Student: The target is a DUF596 domain-containing protein from Roseateles sp., possibly just one domain: MKQERYEWIRDSSEGMELDAVWDYVMEDACTFEDRKALFLHVLERLLREGNIKLIHMDTDIPMRGTVKEQIQQFSDAFPKTMDEMDLGEGNGIGLWFLTEQCPGGSAWQVPPLTGDQLPE

The starting minibinder is: QPVYEDGWAYRPYVAKLRLRAVLEVKALPKAERVAALEAREREFEERFAGYNIKPRFAPLREVIER

Structure prediction before any mutation:
């Protein structure tokens, strides 16, 4: 994936769940397997560059392990078909990422605070 | 609070709440679904205002219109 394409996806998906990344890599992929590979590539870069952390969908605690170990958990759990990814809805939007079968969800870095903008 | 000590927006299961919203909206008559989903989107935007969390509802519209 070209650097400019990665940067656009990163910026466009900020603050969203991982289904946004799945949606945005669709036009770069010819097959489900290509789309999976691109998604995992983008996810890995987001983690390595410190843009996101992953939170377990089932326990709501931060995922542990190296970036590579976390990517392996996604690869192992990943749907094998578009039908499984879409929970049978047939629209390519990745409903699976909203379920507890997905290993984790994204937590984005809080924007820099200015003046009296501290969270309670 | 939704911020970690190291400045991360900690947001448990927002994705799960989006899925729940879809399922509840699909239980409504088709004519009411778009307005109901938009109301849920406004509720989520208000609930998560001030965090780096942008609940993505536009793609869910295609799911509820089927």
């Amino acid at each position: 994936m070209k650097q400019e394409r990665y940067e656009w996806i990163r910026d466009s998906s900020e603050g969203m769940e991982l289904d946004a990344v799945w949606d945005y890599v669709m036009e770069d992929a010819c097959t489900f397997e290509d789309r999976k590979a691109l998604f995992l590539h983008v996810l890995e870069r987001l983690l390595r560059e410190g843009n996101i952390k992953l939170i377990h969908m089932d326990t709501d605690i931060p995922m542990r392990g190296t970036v590579k170990e976390q990517i392996q958990q996604f690869s192992d759990a990943f749907p094998k078909t578009m039908d499984e990814m879409d929970l049978g809805e047939g629209n390519g939007i990745g409903l699976w990422f909203l379920t507890e079968q997905c290993p984790g969800g994204s937590a984005w870095q809080v924007p820099p605070l200015t003046g009296d903008q501290l969270p309670e | 609070q939704p911020v970690y000590e190291d400045g991360w927006a900690y947001r448990p299961y927002v994705a799960k709440l989006r899925l729940r919203a879809v399922l509840e909206v699909k239980a409504l008559p088709k004519a009411e679904r778009v307005a109901a989903l938009e109301a849920r989107e406004r509720e989520f935007e208000e609930r998560f205002a001030g965090y780096n969390i942008k609940p993505r509802f536009a793609p869910l519209r295609e799911v509820i219109e089927r």

Where do they meet?

Tutor: Binder residues 7 to 9 run alongside the target's strand at W108 to V110. The binder's first helix lies against the target's L98, with R18 pairing with acidic E17 and D19. A later binder loop meets target residues 14 to 23, and the last helix covers the target's I93. All structures and binding effects here come from prediction, not from laboratory measurement.

Student: Step one is I53->T/R56->Y. Binder I53 grazes the target's G15, while R56 lies against M16 and A20 and forms salt bridges with D19 and D23. What happens?

Tutor: The pair is predicted to be very harmful, leaving no reliable bound arrangement. Tyrosine cannot supply the positive charge those aspartates probably favor, though T53 may share the blame.

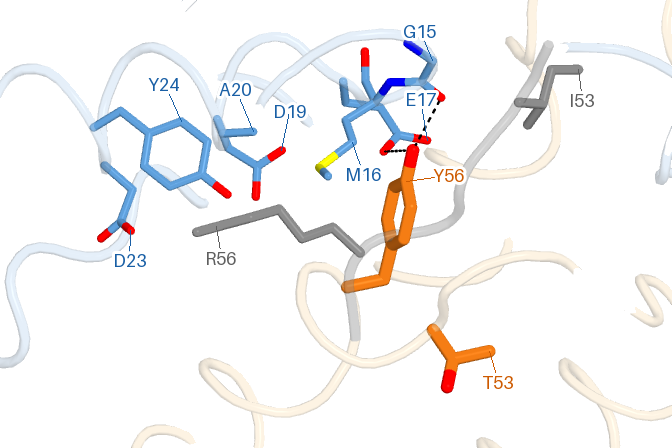
I53->T/R56->Y near the target's G15, D19 and D23, with old side chains gray, new ones orange and target residues blue. Here and below, any dashes link polar atoms that lie close in one sampled model; the description keeps to bonds found in a majority of the models.

Student: What about A15->Q/R56->P? Binder A15 rests against the target's E17 and L98.

Tutor: Again the predicted harm is severe, and the binder cannot be placed with confidence. Proline removes the same charge, and glutamine may crowd alanine's spot. Neither mutation is isolated.

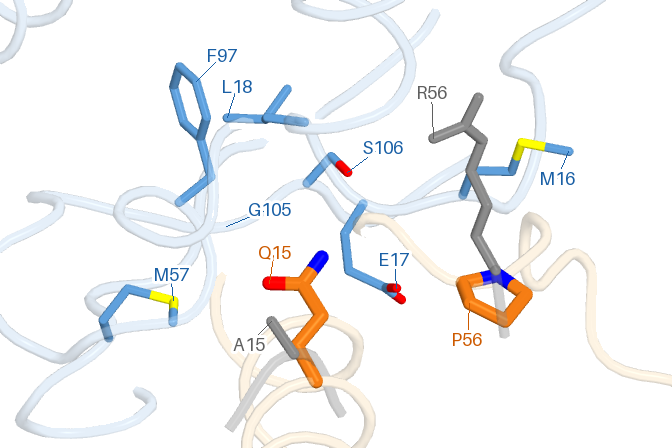
A15->Q/R56->P laid onto the earlier pose, with target residues including M16, E17 and F97.

Student: Next is G7->A, where the binder's glycine makes a backbone hydrogen bond with the target's V110.

Tutor: That is predicted to be harmless, with no real gain, so the start remains the running best. A7 only brushes W108 and V110, while binder K16 gains a salt bridge to D60, perhaps compensating.

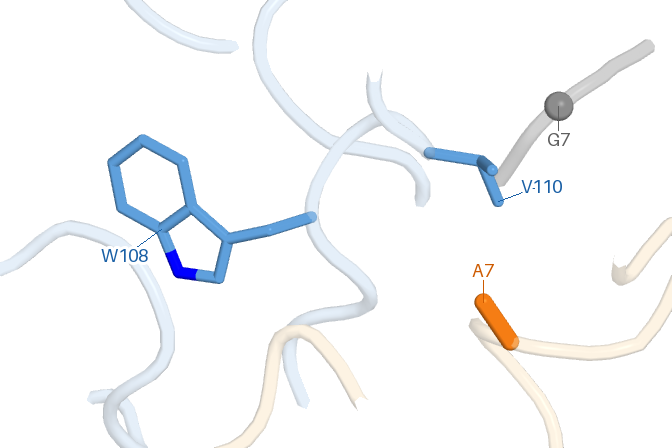
G7->A beside the target's W108 and V110, with the old binder laid onto the new pose.

Student: And K54->P? That lysine touches the target's G15 and bonds to it backbone to backbone.

Tutor: It is predicted to be harmful. P54 hardly reaches G15, the binder shifts, and its K16 and N52 lose hydrogen bonds. Proline has no backbone NH and restricts the loop's shape, either of which could spoil the pairing.

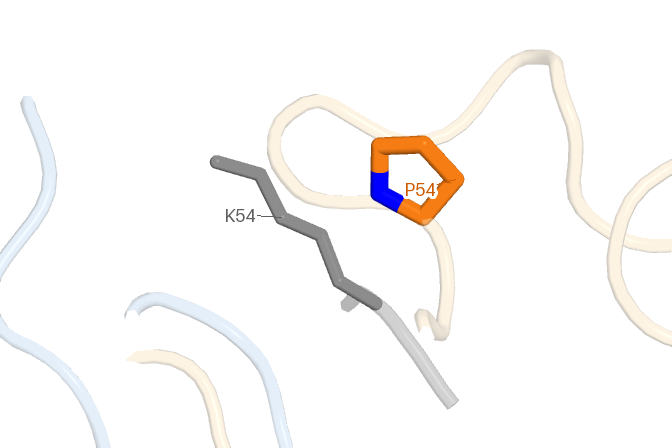
K54->P, with the old binder laid onto the new pose and no target residue close enough to draw.

Student: V3->L changes a residue in the binder's first strand that has no lasting target contact.

Tutor: The mutation is predicted to be helpful and gives a new running best. L3 makes no lasting contact either, but binder Y10 now meets the target's K53, P12 meets G105, and R11 forms a backbone bond with S106. N52 loses its hydrogen bonds. The effect looks indirect, perhaps through how the binder's strands settle.

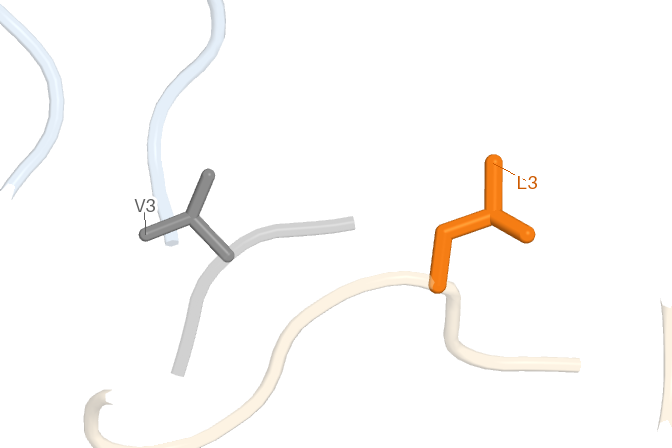
V3->L, with the old binder laid onto the new pose and no target residue in range.

Student: On that design comes K16->R/V22->L, both in the first helix. K16 touches the target's M57, bonds to its backbone and pairs with D60. V22 has no regular partner.

Tutor: Together they are predicted to be helpful, and both carry forward. R16 keeps the hydrogen bond and salt bridge, while L22 reaches the target's L95. The longer hydrophobic side chain plausibly buries more surface, but the credit cannot be divided.

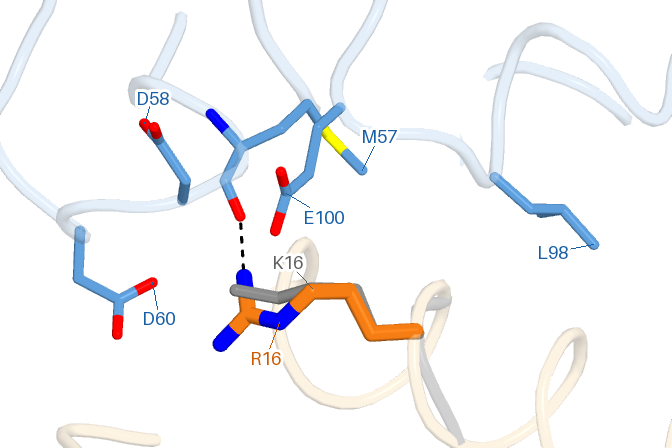
K16->R near the target's M57, D60 and E100.

Student: Then A9->S/N52->H? Binder A9 bonds to the backbone of the target's W108, and N52 now lacks a stable contact.

Tutor: This step is predicted to be harmful. S9 keeps the backbone bond and touches V110, H52 bonds to E14 and also touches V110, and binder K54 gains a backbone bond with G15. These added contacts don't explain the setback.

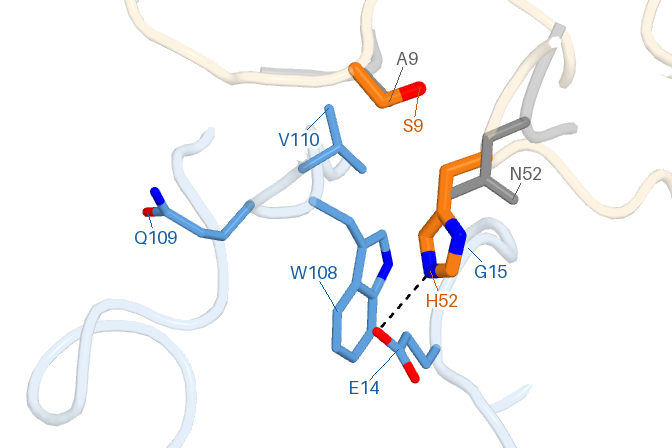
A9->S/N52->H near the target's E14, W108 and V110.

Student: Y13->N/N52->H tries that histidine with another partner. Y13, in the loop before the binder's first helix, only skims the target's D60.

Tutor: The combination is predicted to be helpful and becomes the running best. N13 fits against M57 and G105 and bonds to the backbone of S106, while H52 just grazes G15. The binder shifts: A9 replaces G7 as the backbone partner of V110, Y10 reaches Q109, and R11 reaches E14. A compact polar residue may allow this new strand alignment, although H52 could contribute.

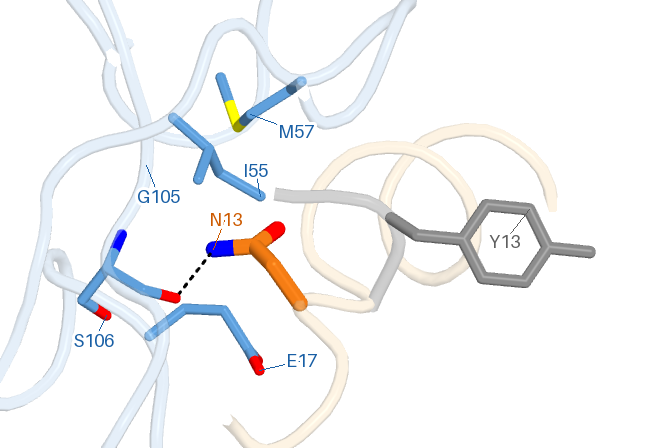
Y13->N near the target's M57, G105 and S106, with the old binder laid onto the new pose.

Student: What does P2->R do? The binder's proline has no consistent contact with the target.

Tutor: It is predicted to be harmful. R2 makes only a glancing contact with the target's P119, which doesn't account for the result.

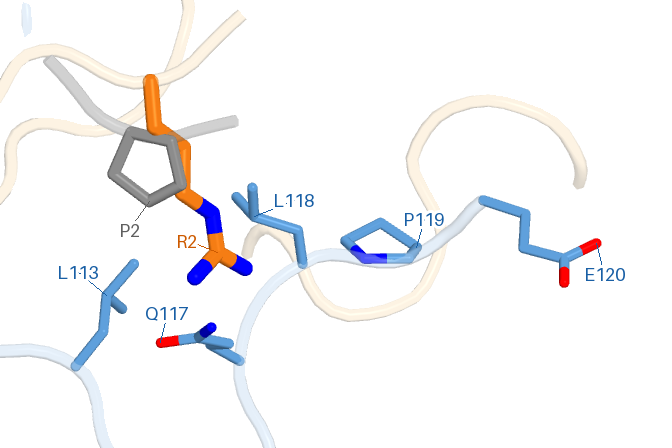
P2->R near the target's L118, P119 and E120.

Student: Consider N13->S/I53->L. N13 has those contacts with M57, G105 and S106, and I53 still skirts the target's G15.

Tutor: The step is predicted to be strongly harmful. S13 bonds to the target's E17 instead, L53 remains marginal, and binder R11 loses its E14 salt bridge and its contact with W108. Serine may be too short to hold the loop as asparagine does.

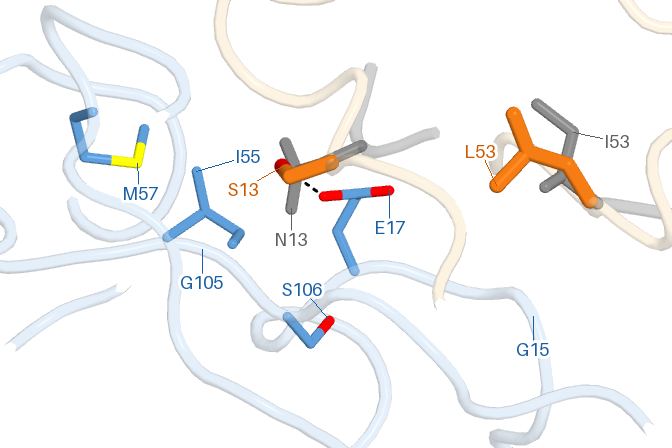
N13->S/I53->L near the target's G15, E17 and S106.

Student: And N13->T/K54->H? Besides the asparagine, this replaces a lysine that bonds to the backbones of the target's E14 and G15 and touches M16.

Tutor: Those mutations are predicted to be very harmful as well. T13 engages E17 and still bonds to S106, but H54 scarcely touches G15, and binder R11 again loses E14. Keeping a bond to S106 seems insufficient when neighboring anchors give way.

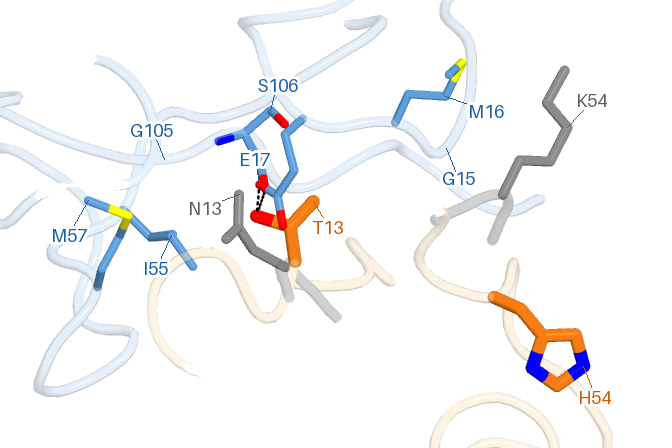
N13->T/K54->H near the target's G15, M16, E17 and S106.

Student: G7->L/N13->S pairs the serine with a change at binder G7, now only just touching the target's P112.

Tutor: The predicted harm is large. S13 has no lasting contact, L7 takes the V110 backbone bond from A9, and binder W8 returns to the target's I52 and K53. The strand appears to slip back toward its starting alignment.

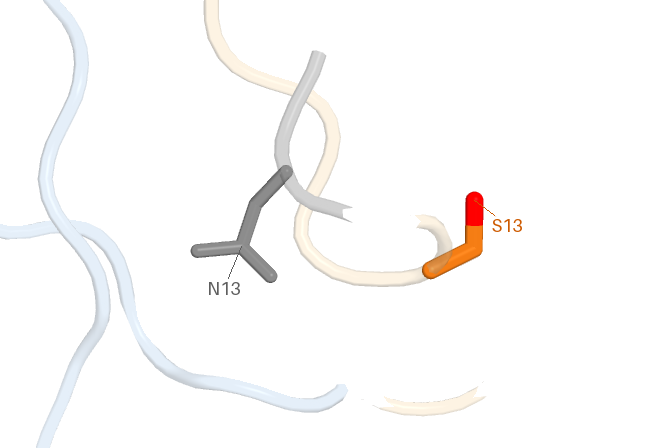
N13->S, with the old binder laid onto the new pose and no target residue near enough to show.

Student: How about W8->F alone? In the running best, this binder strand residue touches only the target's Q109.

Tutor: It is predicted to be very harmful. F8 contacts many target residues, including I52, K53 and W108, but the binder moves, A9 loses its V110 bond, and Y10 leaves K53 and A107. The smaller ring may favor a competing arrangement, so more contacts at one position need not help the whole.

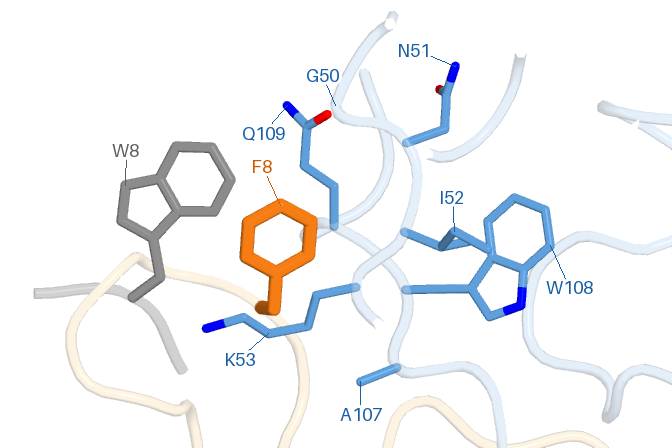
W8->F near the target's I52, K53, W108 and Q109, with the old binder laid onto the new pose.

Student: Next, Q1->E/N13->R. Binder Q1 has no regular target contact, and N13 sits at the target's M57, G105 and S106.

Tutor: Here too the step is predicted to be strongly harmful. E1 finds no partner. R13 forms a salt bridge with D60, but the binder shifts and G7 reclaims V110 from A9. Arginine is probably too long for asparagine's niche.

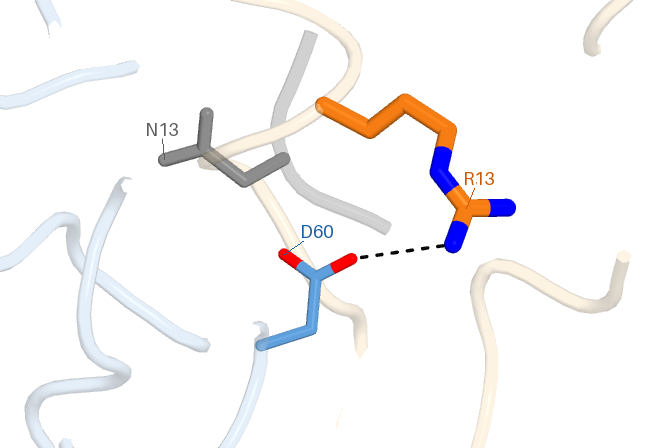
N13->R with the target's D60, the old binder laid onto the new pose.

Student: P2->R/N13->Q changes the noncontacting proline and lengthens that same asparagine by one carbon. What follows?

Tutor: A very harmful result is predicted. Neither new residue holds a contact, and the strand slips the same way. P2->R alone is less harmful in the predictions, suggesting that glutamine adds to the cost by placing its amide too far out.

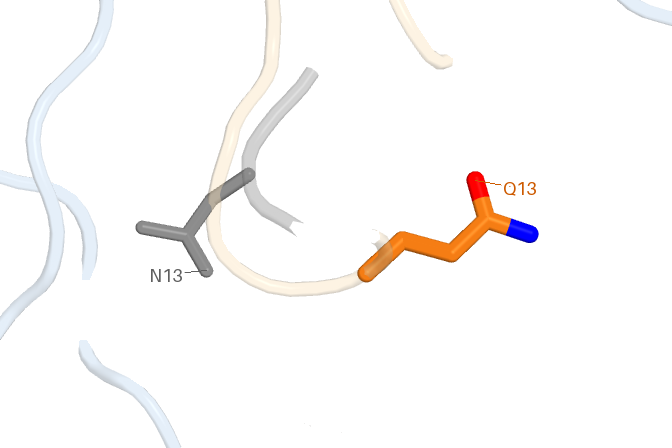
N13->Q, with the old binder laid onto the new pose and no target residue within drawing range.

Student: What of A9->H/I53->T? Binder A9 holds the backbone bond to the target's V110, and I53 lightly touches G15.

Tutor: This pair is predicted to be severely harmful. H9 keeps the bond and leans on V110, and T53 bonds to the backbone of G15, so the contacts offer no explanation. Threonine might weaken the binder's own hydrophobic packing, but that is conjecture.

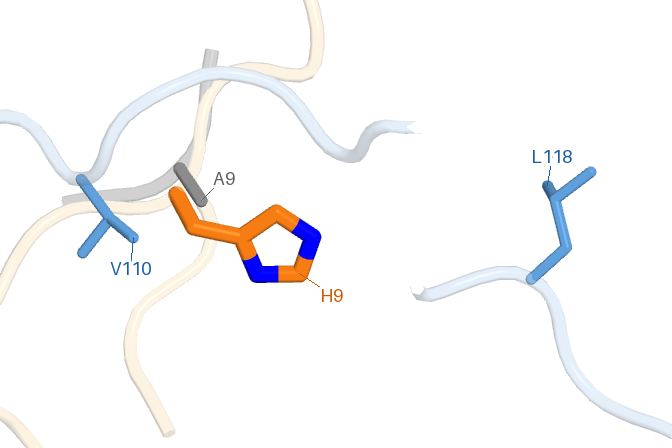
A9->H near the target's V110 and L118.

Student: And R11->D/K54->R? Binder R11 pairs with the target's E14, touches W108 and V110, and bonds to the backbones of W108 and Q109. K54 holds E14, G15 and M16.

Tutor: The step is predicted to be very harmful. R54 preserves the lysine's contacts, but D11 has no lasting ones, and the strand slips back. The charge reversal is the likelier cause, since E14 would repel aspartate.

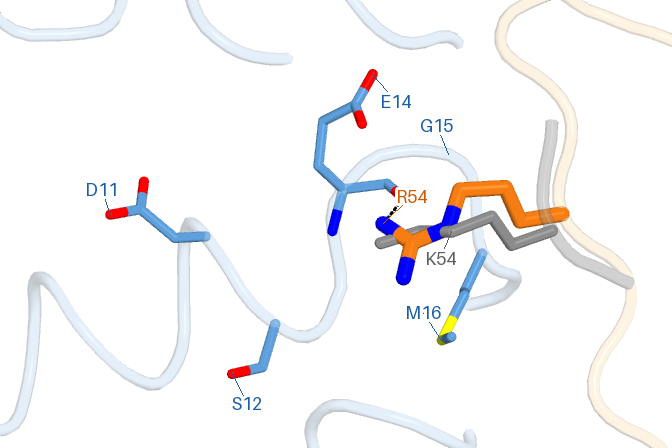
K54->R near the target's E14, G15 and M16.

Student: Which design is best overall?

Tutor: The one from step eight, carrying V3->L/Y13->N/K16->R/V22->L/N52->H. It is predicted to bind far better than the start, with a confidently modelled interface. Its sequence is: QPLYEDGWAYRPNVARLRLRALLEVKALPKAERVAALEAREREFEERFAGYHIKPRFAPLREVIER

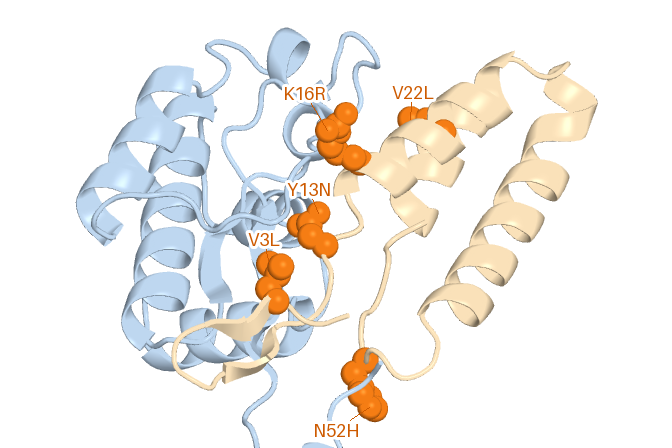
The final complex, with the target pale blue, the binder pale orange and side chains that differ from the start as orange spheres.

Student: So what does this target want from a binder?

Tutor: The predictions favor a strand aligned so that binder A9 pairs with the target's V110 and R11 with W108, supported by W8, Y10 and a compact N13 at S106. They favor positive side chains facing acidic ones: binder R11 at E14, R18 at E17 and D19, K26 at E89, and R56 at D19 and D23. Binder K54 anchors the target's E14 to M16, and R16 rests by M57 and E100. Hydrophobic binder residues A15, L19, L22, P59 and V63 cover the target's L98, L95 and I93, while L3 ends up against I55.

They disfavor proline at binder position 54, phenylalanine at 8 and arginine at 2. Replacing A9, R11, N13, I53 or R56 also looks risky, though those changes always come paired with another. Above all, avoid gaining a local contact at the cost of the strand alignment.